A nanobody against a Myxococcota phosphoribosylglycinamide formyltransferase

The starting design is a nanobody that rests all three CDR loops on a mostly helical surface of its target, phosphoribosylglycinamide formyltransferase from Myxococcota (possibly one domain of it). Nothing here is measured: structures and outcomes alike are computed predictions.

Target: MSDDLLGRVRAIIEALPETSEKLSHGSPTWWGGKRTFATFHSGSYDEGRPGVWIKLPEGAQEDLIATDPDRFYRPKYLGHKGWVGVRLVPRANWAEVESLLVEGYTTVAPKRALDQLK

Starting design: QVQLVESGGGVVQPGRSLRLSCAASGFKFGFRRTGWYRQAPGKQRELVARISGILGDTNYADSVKGRFTISRDNSKNTMYLQMNSLKPEDTAVYYCAALRFGLSPDDPDYWGQGTQVTVSS

Backbone model:
């Protein structure tokens, strides 16, 4: 059923104010205003497993990986900046993915956009 | 400041219906996971129904499936619980809750004050 993983990620992000999507190094990438907060990878950086990389507040990457290293990982290139990789296979928890994407968005979006969520 | 206010509780006969409402301030239902919980006397608070913010996916406790429906009207920033075919065992204080973002997305973060539902013959 979930073979359109990118489409589901995209649907979540497009509902958030002032987001945009562009390819970055061949991967769909999203901005909240002027800063990136998410990028989708079809599997080339995680042994063929699709995932979404999300910018999160300090400490969240380590906590998520400690909680569930099968679903959360330190992504290449961005892991040193606190981004977390979220595996979307074999079965994504879409309530969790949505929650993390909104959290990531709130770390970068301008105040006027954040006020629309209130 | 997140605030949640329930309304619509009351005393009804078995088999009747009620609709609970939850008005929110400080967040919008369309962007946050939320749910209804209930606590019967002498029991722990239990999940009744959850709805995801953006995707709108729902989840129900087995005891209410087919009888209760969670919904929301994002333009009014209000969440609802339609309770049909009420039974005496549905008697409880009903709470709306906003769930955590991030690390513990199924855990309640904020609660309303509750509204009493009493189903008695």

Numbering is sequential along each chain. In CDR1, Lys28 hydrogen-bonds to the backbone of target Gln116 and Leu117, while Phe31 lies against target Leu16 and Leu117. In CDR2, the backbones of Gly53, Ile54 and Leu55 hydrogen-bond to target Glu98. CDR3 reaches from target Asp63 and Leu64 to Val102, with the backbone of binder Gly102 hydrogen-bonded to target Ser99.

The first design has serine in place of Arg100, a CDR3 residue that grazes target Ser99. The calculation disfavors it. Serine makes the same faint contact, so the contacts do not explain the loss.

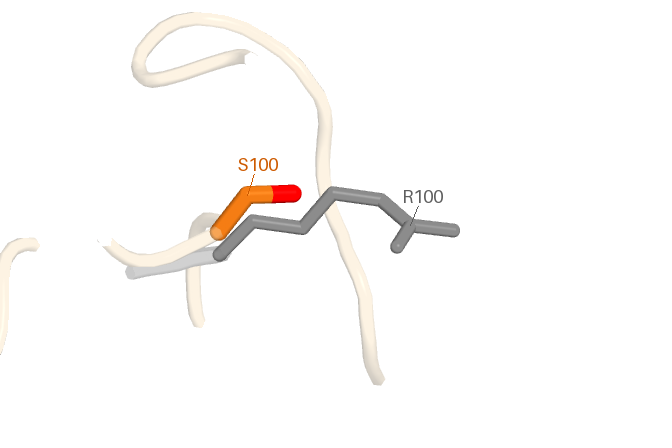
Serine (orange) in place of Arg100 (gray), with no target residue (blue in other close-ups) near enough to draw. In every panel, a dashed line is a polar contact in that particular model; the text follows the consensus of the predictions, so the two can differ.

Next comes histidine in place of Gly53, whose backbone bonds to target Glu98. This is predicted to be very harmful. No reliable pose emerges, perhaps because there is no room for a large side chain.

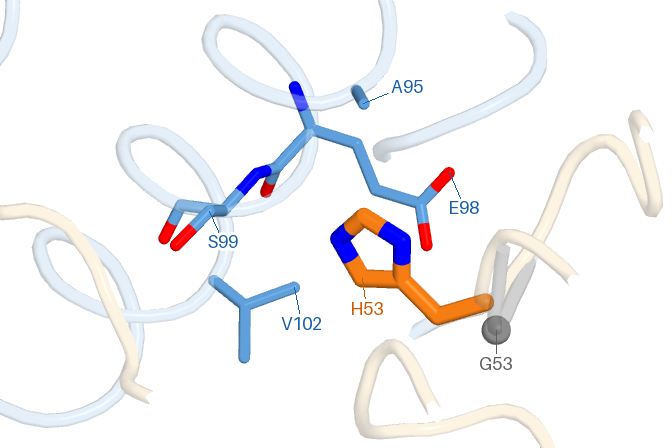
Histidine in place of Gly53, overlaid on the earlier pose near target Glu98 and Ser99.

Tyrosine in place of Phe31 adds a hydroxyl to the ring lying against target Leu16 and Leu117. It is predicted to be harmless but no improvement, and is not kept. The ring retains both contacts and adds target Pro17, apparently doing much the same job.

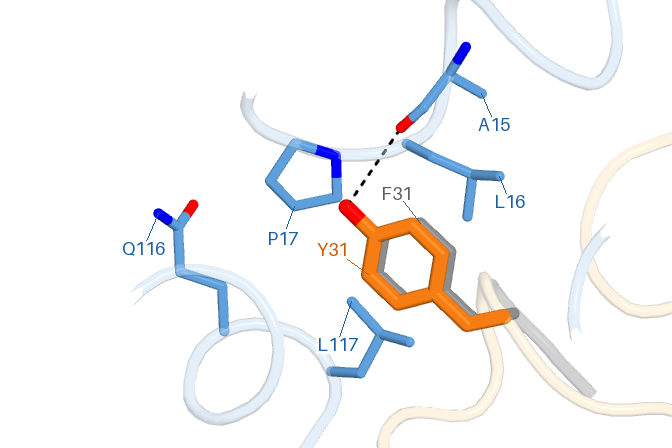
Tyrosine in place of Phe31, with target Leu16, Pro17 and Leu117.

Arginine in place of Ser52 alters a residue that brushes target Glu98. The calculation strongly disfavors it and cannot place the nanobody with confidence. Arginine's bulk probably outweighs any attraction to the glutamate.

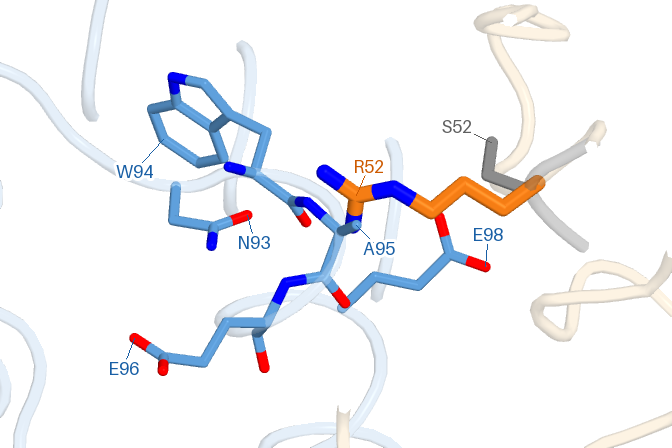
Arginine in place of Ser52, overlaid on the earlier pose near target Ala95 and Glu98.

Another design combines valine in place of Ser104, which has no stable contact, with serine in place of Pro105, which touches target Glu96. The pair is predicted to be helpful and is carried forward. Neither new residue holds a steady contact, but binder Ser52, Leu55 and Phe101 now meet target Ala95, Trp94 and Glu103, respectively. Binder Arg33 leaves target Ala95, and binder Leu103 leaves target Asp63. The loops may be settling differently, though neither substitution can be credited alone.

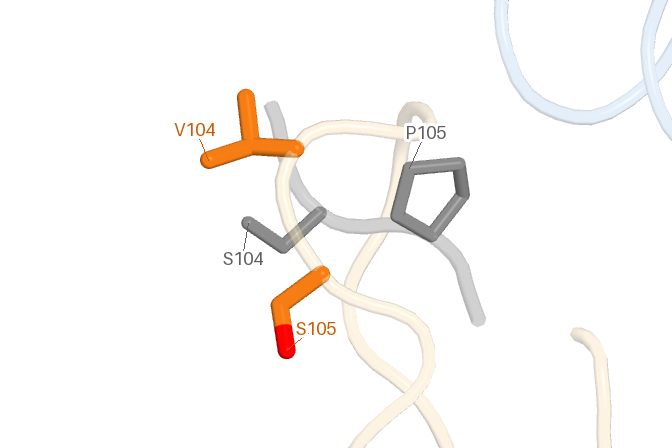
Valine in place of Ser104 and serine in place of Pro105, with the old binder overlaid on the new pose and no target residue in range.

On this new background, arginine in place of Gly53 again alters the position bonded to target Glu98. The predicted harm is large, and no dependable pose is found. As with histidine, crowding is a likely cause.

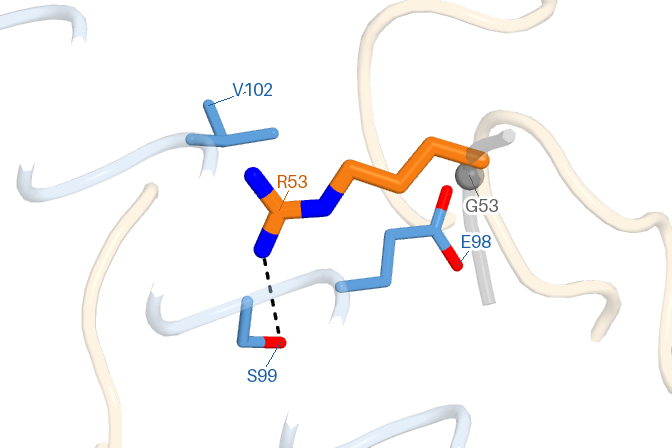
Arginine in place of Gly53, with target Glu98, Ser99 and Val102.

Arginine in place of Gly53 is then paired with isoleucine in place of Leu103, which now touches target Leu64, Glu96 and Leu100. The design is heavily disfavored, and its pose is uncertain. The arginine alone does as much, so little can be learned about the isoleucine.

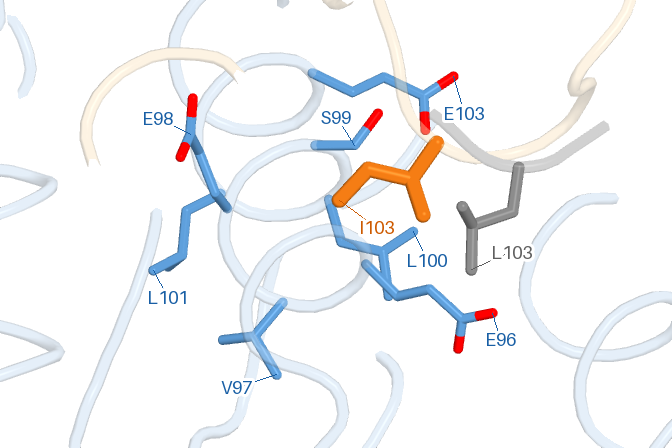
Isoleucine in place of Leu103, overlaid on the earlier pose near target Glu96 and Leu100.

Tyrosine in place of Phe31, against target Leu16 and Leu117, now comes with serine in place of Asp57, which skims target Trp94 and Ala95. Together they are predicted to be very harmful. Tyrosine keeps both leucines and hydrogen-bonds to the backbone of target Ala15, but binder Gly102 loses its bond to the backbone of target Ser99. Tyrosine's earlier neutrality casts suspicion on the serine, without proof.

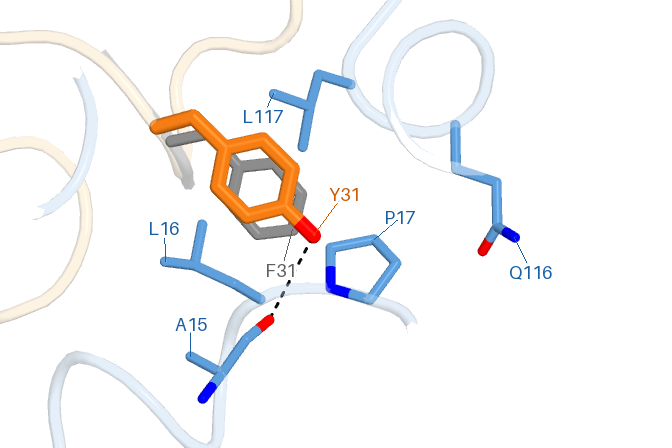
Tyrosine in place of Phe31, with target Ala15, Leu16 and Leu117.

Methionine in place of Phe31 offers the same two target leucines a flexible chain. The calculation strongly disfavors it and yields no trustworthy pose, suggesting that this patch prefers a rigid, flat ring.

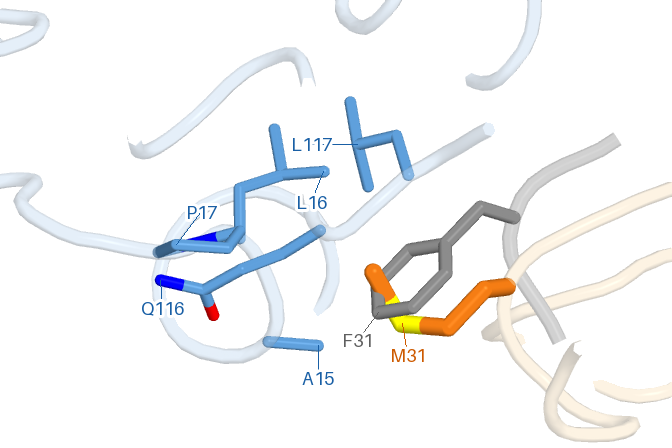
Methionine in place of Phe31, with target Leu16 and Leu117.

The next design has tyrosine in place of Phe31 at that patch and alanine in place of Arg33, which now touches target Ser99. It is predicted to be harmful. Tyrosine again bonds to target Ala15, but alanine has no lasting contact and binder Leu103 leaves target Leu100. Losing the arginine's reach is the likelier cause, though it is not tested alone.

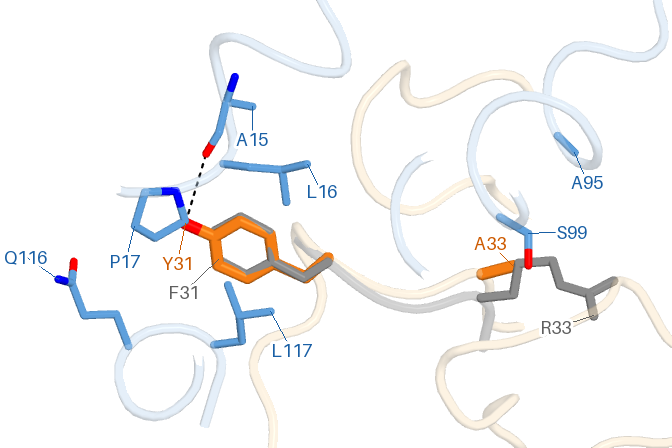
Tyrosine in place of Phe31 and alanine in place of Arg33, with target Ala15, Leu16, Ser99 and Leu117.

Asparagine in place of Phe101 removes a ring resting on target Val102, Glu103 and Thr106. The calculation favors this, and it becomes the best design so far. Asparagine sits against target Ser99 and Val102. Binder Asp57 gains a salt bridge to target Arg8, binder Arg33 regains target Ala95, and binder Val104 reaches target Leu64, while binder Leu103 leaves target Glu96 and Leu100. A smaller residue may let the whole nanobody seat better.

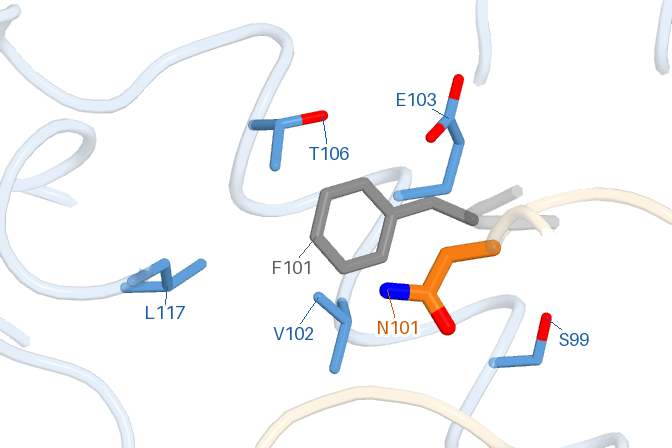
Asparagine in place of Phe101, with target Ser99, Val102, Glu103 and Thr106.

Tryptophan in place of Asn101 revisits that spot on target Ser99 and Val102. It is predicted to be very harmful. The ring covers target Val102, Glu103, Thr106 and Leu117 but gives up Ser99. Broader contact evidently does not compensate for bulk here.

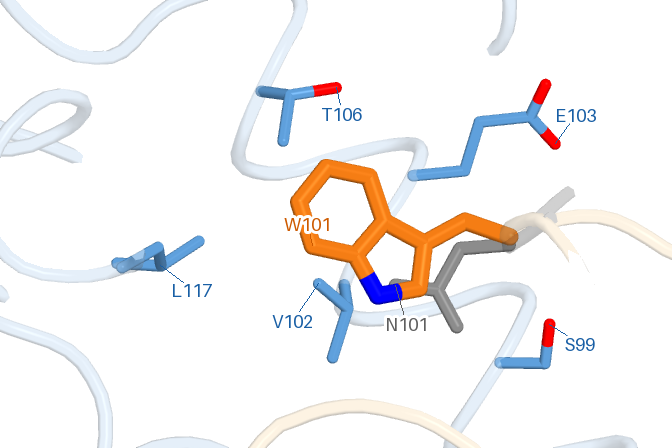
Tryptophan in place of Asn101, with target Val102, Glu103, Thr106 and Leu117.

Leucine in place of Gly30 changes a CDR1 position with no stable contact. This is predicted to be helpful and joins the best design so far. Leucine only grazes target Glu98, so contacts explain little; it may restrain a flexible loop.

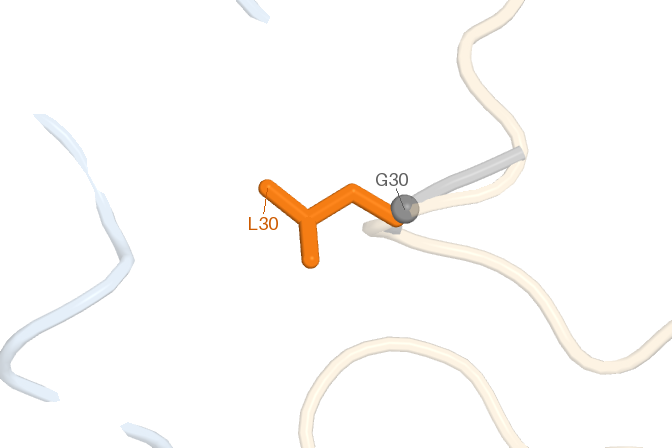
Leucine in place of Gly30, with no target residue near enough to draw.

Serine in place of Gly102 adds a side chain where the backbone bonds to target Ser99. The calculation strongly disfavors it. Serine touches target Glu103, the bonds disappear, and binder Asn101 also loses target Ser99. The close approach probably depends on glycine's size or flexibility.

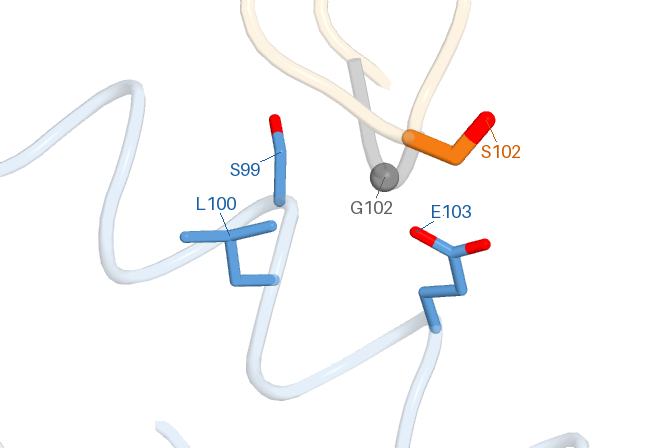
Serine in place of Gly102, with target Ser99, Leu100 and Glu103.

Arginine in place of Ser52, now against target Ala95, is combined with tyrosine in place of Val104, which touches target Leu64, Phe72 and Glu96. The pair is predicted to be very harmful, with no credible pose. Given its earlier effect, the arginine could account for this by itself.

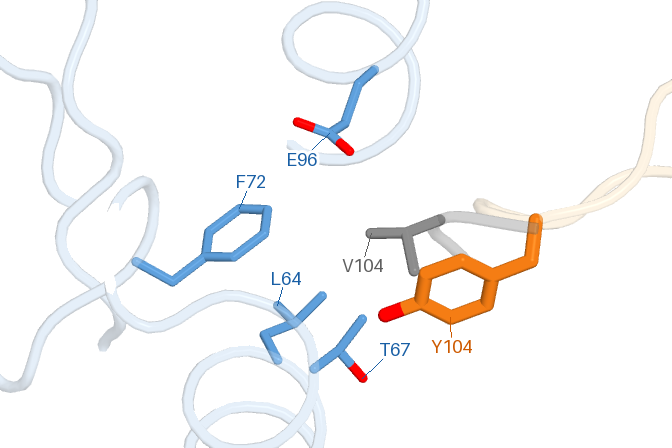
Tyrosine in place of Val104, with target Leu64, Phe72 and Glu96.

Tyrosine in place of Phe31, still against target Leu16 and Leu117, is tried alone on the best design so far. The calculation is indifferent, and phenylalanine stays. Tyrosine keeps the packing and bonds to the backbone of target Ala15, which may merely repay the cost of taking its hydroxyl out of water.

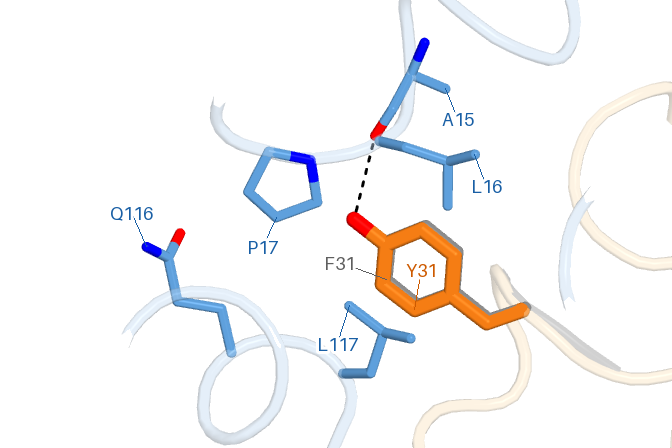
Tyrosine in place of Phe31, beside target Ala15, Leu16 and Leu117.

Isoleucine in place of Phe31, at the same leucines, accompanies aspartate in place of Leu103, which now only brushes target Ser99. The design is disfavored. Isoleucine touches target Val102 and Leu117 but not Leu16, aspartate keeps the faint contact, and binder Lys28 loses its bond to target Gln116. This points toward the missing ring, although the new charge may contribute.

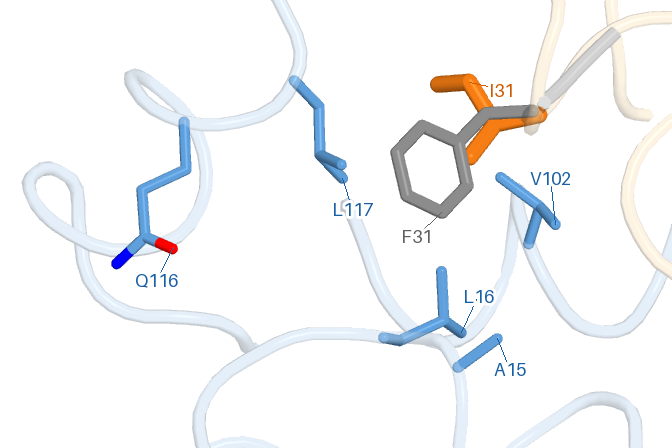
Isoleucine in place of Phe31, with target Leu16, Val102 and Leu117.

The best design overall has leucine in place of Gly30, asparagine in place of Phe101, valine in place of Ser104 and serine in place of Pro105. It is strongly favored over the start, and its interface is predicted with confidence.

Final design: QVQLVESGGGVVQPGRSLRLSCAASGFKFLFRRTGWYRQAPGKQRELVARISGILGDTNYADSVKGRFTISRDNSKNTMYLQMNSLKPEDTAVYYCAALRNGLVSDDPDYWGQGTQVTVSS

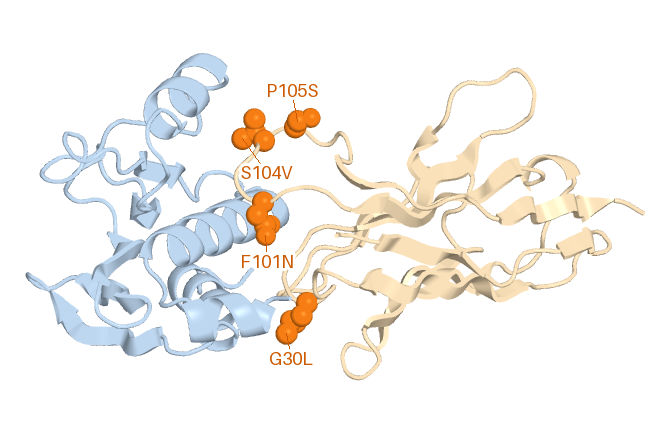
The final complex, with the target pale blue, the binder pale orange and the substituted side chains as orange spheres.

The predictions favor a binder that brings its backbone close to target Glu98 and Ser99, through binder residues 53 to 55 and Gly102. That means glycine at binder positions 53 and 102, with compact neighbors such as Ser52 and Asn101. Hydrophobic packing surrounds these bonds: binder Ile54 and Leu55 on target Ile12, binder Val104 on target Leu64 and Phe72, and phenylalanine or tyrosine at binder position 31 on target Leu16 and Leu117. Binder Lys28 holds the target's C-terminal end.

The calculation also prefers leucine at binder position 30, Val104 together with Ser105, and, less certainly, keeping Arg33 and Asp57. It disfavors bulky residues at binder positions 52, 53 and 101, even a serine at 102, and losing the aromatic ring at 31.